The target is the paraflagellar rod component from Euglenozoa: MPNLCASATFNPPVITILGSALREETIKVMEQRIPASVSTSSSPSKEPIKFLFYPNPDHWRMELSQHFCNDLHKSAVFLAIIEALEGEGWNLRASNSTRDNDSGKETTKLFFARNP

The starting antibody Fv, numbered sequentially along its heavy (H:) and light (L:) chains: VH: QVQLVQSGAEVKKPGASVKVSCKASGYNFRFLLAHWVRQAPGQGLEWMGRIVPERGDTKYAPRLQDRVTMTRDTSTSTVYMELSSLRSEDTAVYYCARRSFDNELYWGQGTTVTVSS VL: DVVMTQSPLSLPVTLGQPASISCKSSQSLLREFGINKLNWFQQRPGQSPRRLIYWASTRDSGVPDRFSGSGSGTDFTLKISRVEAEDVGVYYCMQSYSDLHTFGQGTRLEIK

The predicted pose of the binder on its target:
Amino acid sequence: MPNLCASATFNPPVITILGSALREETIKVMEQRIPASVSTSSSPSKEPIKFLFYPNPDHWRMELSQHFCNDLHKSAVFLAIIEALEGEGWNLRASNSTRDNDSGKETTKLFFARNP
Amino acid sequence: QVQLVQSGAEVKKPGASVKVSCKASGYNFRFLLAHWVRQAPGQGLEWMGRIVPERGDTKYAPRLQDRVTMTRDTSTSTVYMELSSLRSEDTAVYYCARRSFDNELYWGQGTTVTVSS
Amino acid sequence: DVVMTQSPLSLPVTLGQPASISCKSSQSLLREFGINKLNWFQQRPGQSPRRLIYWASTRDSGVPDRFSGSGSGTDFTLKISRVEAEDVGVYYCMQSYSDLHTFGQGTRLEIK
């Protein structure tokens, strides 16, 4: 059945969603919640931050290029992703975190499955 | 619900160019991809290329790459295909096909382009 | 380029009987998450194409369950369990594994 992997790389935050069966509402919910979790700007942007679609393989990418997440912000991003996806019927099944020794960037992957 | 409306039939001479439009109407759907597919009379389907409307990113069939250009106008939810240096073998019905979320695929009605001397 | 080969190219069928169309690719169409990037299209006379099946076996919205797709890797099959008059047309397989999409030659289904 459908699976998806949500990745978050810090910093700046880059969120990638790789998976087979995403609804538009699922993407829209995350577009609302993720930027709200990491607003470190004193001036909120008028332009919404969106996931952009990339084919082959199909995936969605959101860049928060002007943001820097501390550990609490990172946790808020993970909660926003988890709550949005579980609210749309995706169940968290596994997670994995790695750090790139060269760049120091930290990537966390969250693996979800949808009930049949 | 959602309708894809293509521009009208065209008659062209060899060496000319043609630009076909494909406009989405109905509810404001977010389209992820637009493909162009053509079909010469009595022949099968030939994929010409695709555009990612939000980014403008394009990929063209190698046979057509030097003659085809795909563009978009996101404000009107319209995609375009332009084919230059027309030849008689370019006579075909040109279809747009647009993909939305949940792998939904929508088709335009087709645009007949006739290239005759 | 990925070459898609269909057989048969012409398929006369008696109403109510099953039909089967084969599609073979020059390379594996299997991608991430075990998904085969193989699509089936129907084109009724005088109409735009319509996708029937994607991911080798997933029916598109509104497609009757008498249509089914199967196969993996390089060999794929479209089956119609009971052919109806409205099924007359040309059927194409198409690979979307590569950015350069390619169609099979088409199979013309006709009622005997």

All structures and changes in binding described here are computed, and none has been checked by experiment.

## Trial 1: H:L32I

H:L32I greatly reduces predicted binding. In CDR-H1, the leucine rests against target F53 and W60, whereas the isoleucine variant cannot be placed reliably on the target. Isoleucine is just as large but branches closer to the backbone, which suggests that shape matters at this aromatic patch.

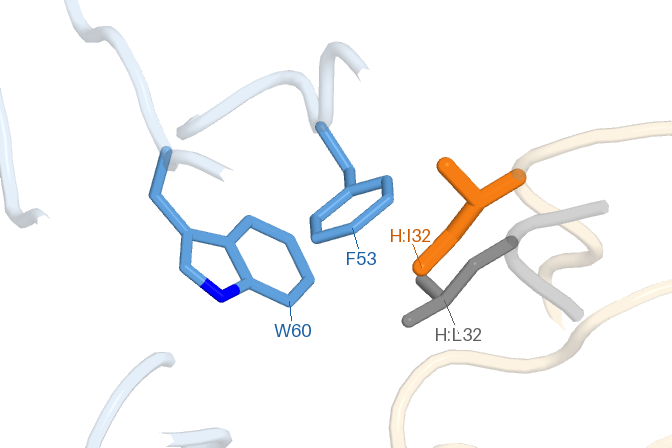
H:L32I near target F53 and W60, with the old side chain gray, the new one orange and target residues blue. The close-ups each come from a single predicted structure, whose polar contacts are dashed; the text counts only contacts that most of the models share.

## Trial 2: L:I35R

L:I35R improves predicted binding and becomes the current lead. The CDR-L1 isoleucine has no lasting contact with the target, while arginine forms a hydrogen bond to target S20. Its length and polar tip probably bring this target loop within reach.

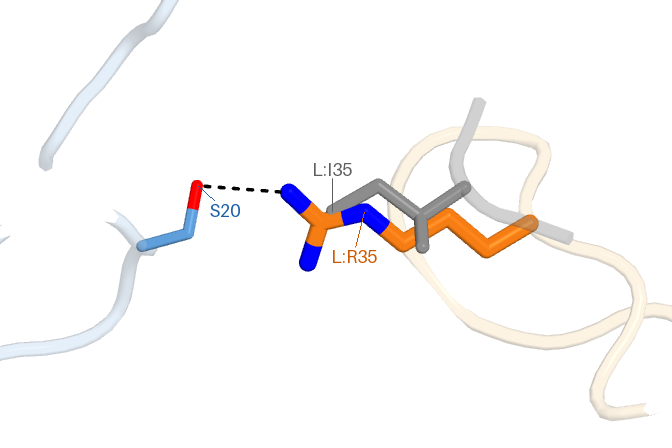
L:I35R beside target S20.

## Trial 3: H:R99N

H:R99N is predicted to be very harmful. The CDR-H3 arginine forms a salt bridge with target D58, and the variant yields no dependable binding arrangement. Asparagine, shorter and neutral, is unlikely to replace that charge pairing.

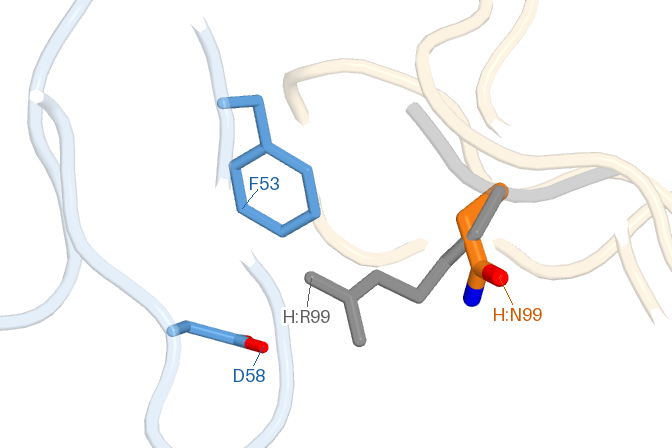
H:R99N laid onto the earlier design's pose, with target F53 and D58.

## Trial 4: H:P53I

H:P53I gives a better predicted binder and joins L:I35R in the current lead. Neither residue at this CDR-H2 position contacts the target consistently, and L:R35 loses its hydrogen bond to target S20, so the contacts do not explain the gain. Removing proline's backbone constraint may let the loop settle differently.

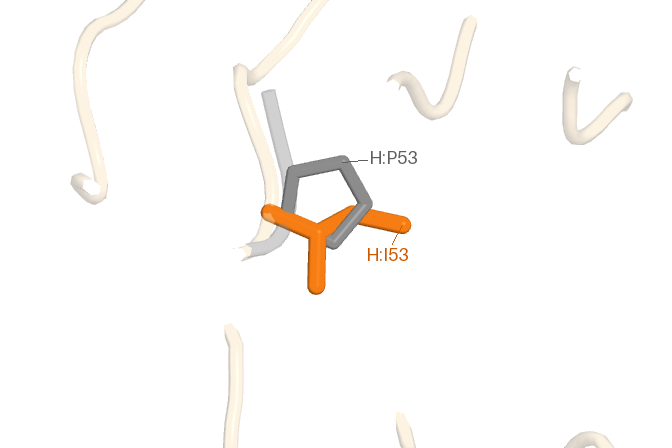
H:P53I, with no target residue near enough to draw.

## Trial 5: H:R55N

H:R55N is predicted to destabilize the complex. Arginine in CDR-H2 lies along a target strand, touching L52 and Y54 and hydrogen-bonding to the F53 backbone. Asparagine keeps none of this, presumably because it is too short. H:R30 also loses contact with target E24 and W60, although L:F33 gains contact with target L4.

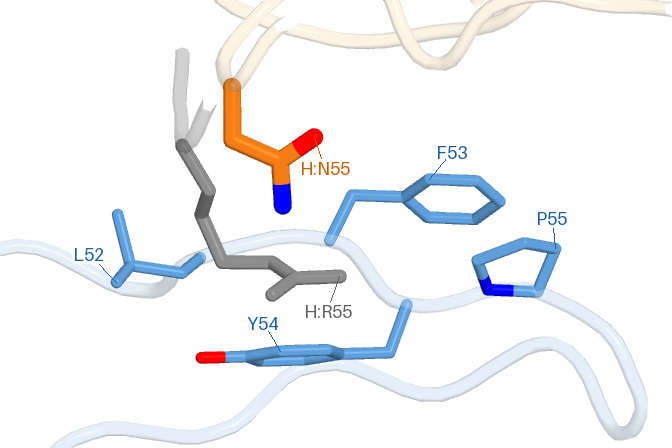
H:R55N with target L52, F53, Y54 and P55.

## Trial 6: H:R99Y

With H:R99Y, predicted binding is sharply reduced. The salt bridge to target D58 disappears and the antibody docks differently, with tyrosine against target D102 and S103. Together with the asparagine result, this suggests that neither polarity nor bulk can stand in for arginine's charge.

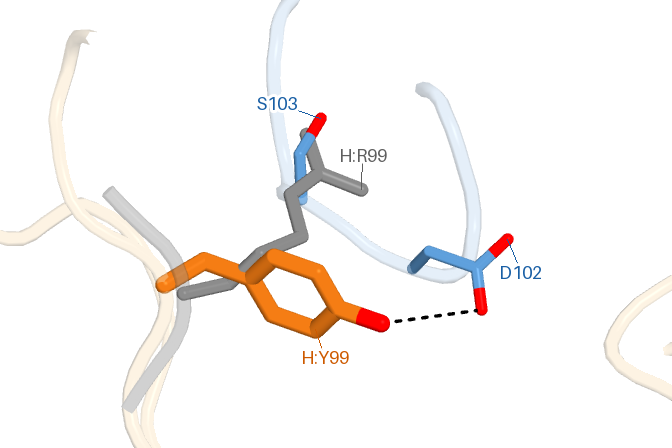
H:R99Y with target D102 and S103, the old binder laid onto the new pose.

## Trial 7: H:L33I

H:L33I leaves predicted binding essentially unchanged, and the current lead keeps leucine. Both side chains sit against target F53 and P55. This CDR-H1 position apparently accommodates the altered branching that its neighbor H:L32 does not.

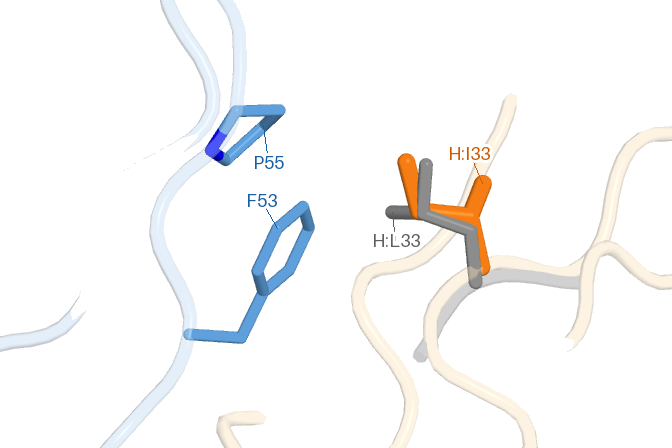
H:L33I beside target F53 and P55.

## Trial 8: H:R30Y + H:F101Y + L:R31Q

H:R30Y + H:F101Y + L:R31Q makes a much poorer predicted binder. In CDR-H1, H:Y30 still touches target E24 but lacks arginine's salt bridge to target E31, its hydrogen bonds and its contact with target W60. In CDR-H3, H:F101 covers target R23, E24, I27 and W60, whereas tyrosine meets only L22 and R23. In CDR-L1, L:Q31 merely grazes target N56, to which arginine hydrogen-bonds.

These losses seem to outweigh a new hydrogen bond from L:R35 to the target G19 backbone, but no single substitution can be blamed.

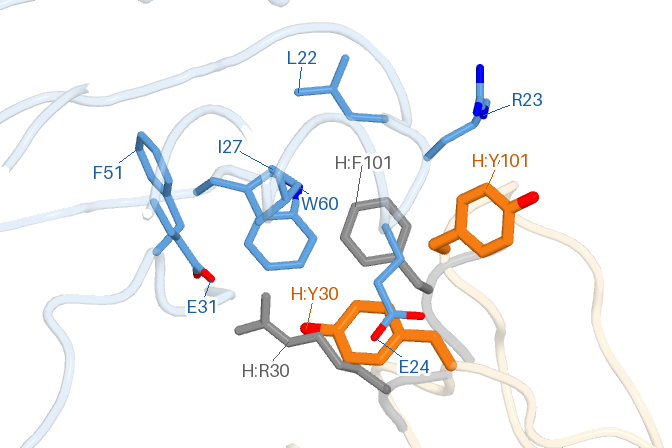
H:F101Y + H:R30Y with target L22, R23, E24, I27, E31, F51 and W60.

## Trial 9: L:R31E

L:R31E is predicted to be harmless, though it does not displace the current lead. The hydrogen bond to target N56 is lost, as is the contact between L:E32 and target P57. Since even a charge reversal is tolerated, these interactions probably contribute little.

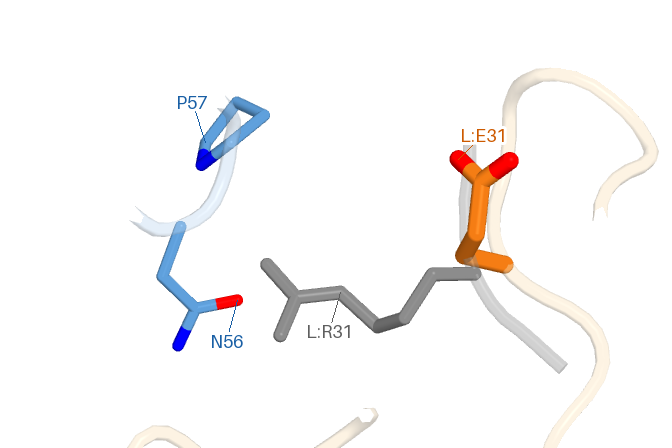
L:R31E with target N56 and P57.

## Trial 10: H:F29E + H:R99S + L:R31N

H:F29E + H:R99S + L:R31N is less likely to bind, by the model. In CDR-H1, both H:F29 and its replacement only brush target E24. H:S99 gives up the salt bridge to target D58, L:N31 loses the bond to target N56, and L:E32 leaves target P57, while H:D102 gains a backbone hydrogen bond with target L22. Earlier trials make the missing salt bridge the likeliest cause, though this combination does not isolate it.

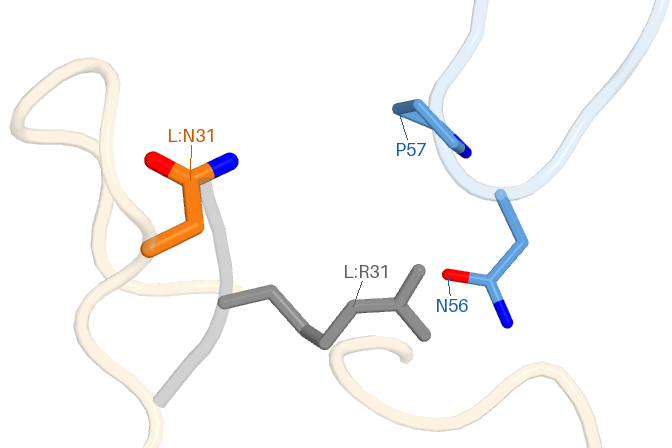
L:R31N near target N56 and P57.

## Trial 11: H:F101I

Predicted binding is about the same with H:F101I, so the current lead stands. Isoleucine retains contact with target E24 and W60 but not R23 or I27. Elsewhere, H:R30 shifts its salt bridge from target E31 to E24 and moves away from the like charge of target K50, and L:F33 picks up target P2 and L4. These adjustments may offset the loss of the ring.

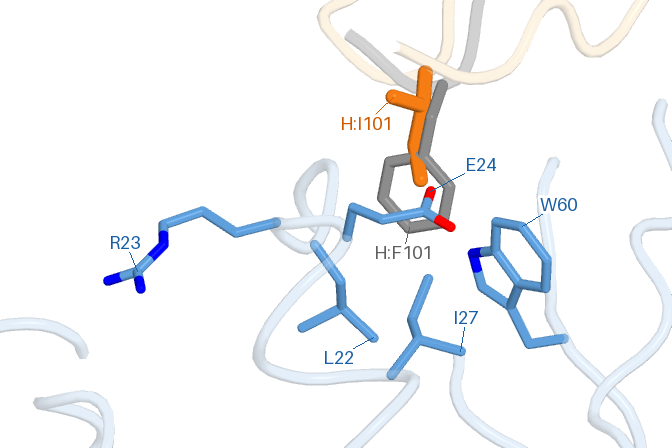
H:F101I with target L22, R23, E24, I27 and W60.

## Trial 12: H:E54Q + H:F101S + H:D102E

H:E54Q + H:F101S + H:D102E is predicted to stabilize the complex, and all three substitutions enter the current lead. In CDR-H2, glutamate only skims the target, whereas H:Q54 hydrogen-bonds to the backbone of target F51 and F53 and leans on L52. Unlike a carboxylate, its amide can both donate and accept hydrogen bonds, which suits an exposed strand edge.

In CDR-H3, H:S101 trades phenylalanine's packing for hydrogen bonds to the target L22 backbone, through both its main chain and its side chain. H:E102 reaches target R23, where the shorter aspartate has no regular partner. H:R30 switches its salt bridge from target E31 to E24 and leaves W60. The new hydrogen bonds plausibly help, but the credit belongs to the set.

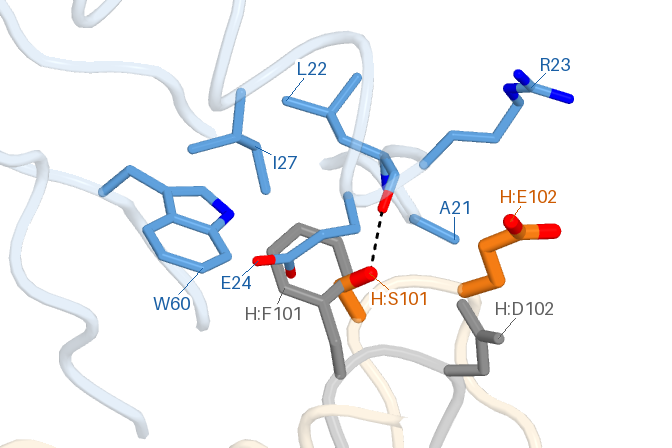
H:F101S + H:D102E with target A21, L22, R23, E24, I27 and W60.

## Trial 13: H:Q54V

H:Q54V is predicted to destabilize the complex severely. Valine's side chain cannot hydrogen-bond to the backbone of target F51 and F53, and the antibody adopts another orientation, with valine against target E24. Glutamine's bonds thus appear to help hold the current lead in place.

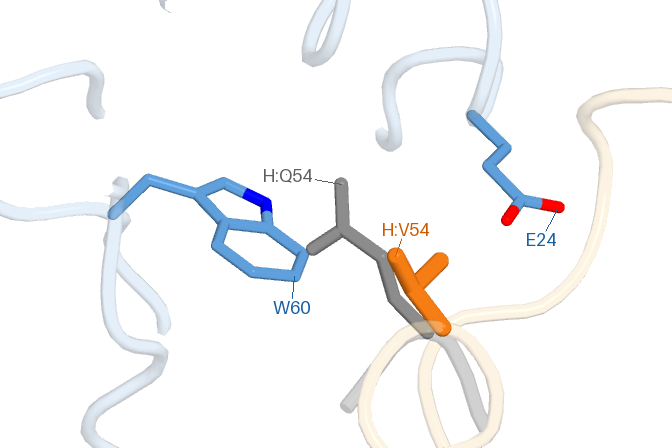
H:Q54V with target E24 and W60, the old binder laid onto the new pose.

## Trial 14: H:E102W

H:E102W makes little difference to predicted binding and is not carried forward. Glutamate touches only target R23, while tryptophan spreads across target A21, L22, R23 and E88. H:R30 also regains target E31 and W60. The broader contact brings no clear benefit, perhaps because covering charged residues with a large ring carries its own cost.

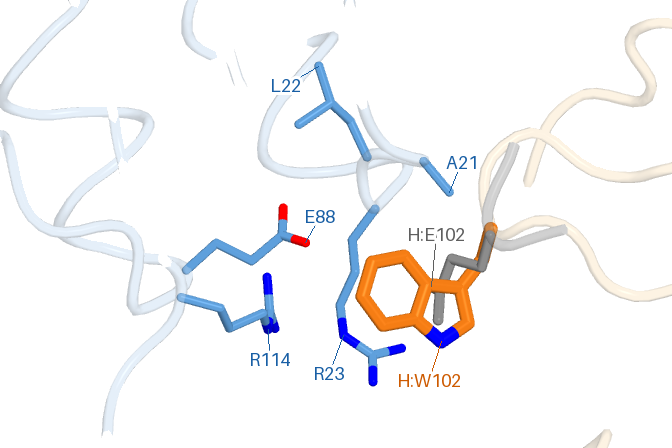
H:E102W with target A21, L22, R23, E88 and R114.

## Trial 15: L:Y97T

L:Y97T reduces predicted binding. The CDR-L3 tyrosine hydrogen-bonds through its backbone to target N56, which threonine hardly touches. L:S98 and L:D99 form new bonds to that residue, but L:R35 loses one to the target G19 backbone. Because the original bond uses the main chain, tyrosine may act by supporting the loop's shape.

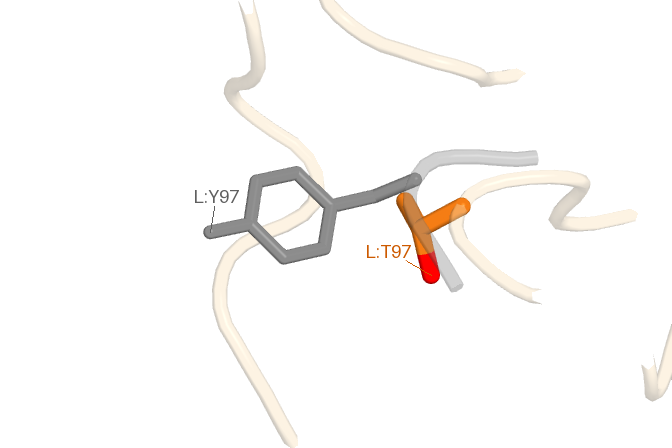
L:Y97T, with no target residue close enough to show.

## What the target wants

The best design comes from trial 12 and carries L:I35R + H:P53I + H:E54Q + H:F101S + H:D102E. It is a far better predicted binder than the starting antibody.

Final sequence: VH: QVQLVQSGAEVKKPGASVKVSCKASGYNFRFLLAHWVRQAPGQGLEWMGRIVIQRGDTKYAPRLQDRVTMTRDTSTSTVYMELSSLRSEDTAVYYCARRSSENELYWGQGTTVTVSS VL: DVVMTQSPLSLPVTLGQPASISCKSSQSLLREFGRNKLNWFQQRPGQSPRRLIYWASTRDSGVPDRFSGSGSGTDFTLKISRVEAEDVGVYYCMQSYSDLHTFGQGTRLEIK

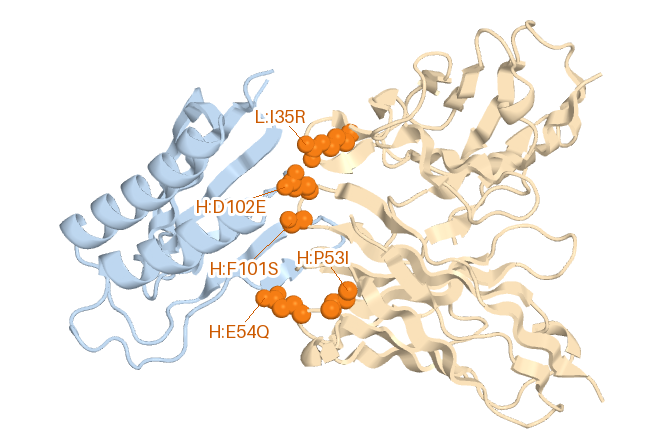
The final complex, with the target pale blue, the binder pale orange and side chains that differ from the start as orange spheres.

The predictions favor a binder that grips the target from F51 to W60. That calls for an amide at H:54 and a long arginine at H:55 to bond with the strand backbone, and arginine at H:99 to pair with target D58. Aliphatic side chains cover target F53, P55 and W60: leucine at H:32, leucine or isoleucine at H:33, and the unvaried valine at H:52.

At the target loop from G19 to R23, the predictions favor arginine at L:35 and, in combination with H:Q54, serine at H:101 and glutamate at H:102. Isoleucine at H:53 and tyrosine at L:97 are also preferred, possibly for loop shape, while L:31 and H:102 tolerate quite different side chains.

The predictions argue against neutral replacements for H:R99, shortening H:R55, and β-branched residues at H:32, H:54 or L:97. They also give no reason to add bulk merely to cover more surface.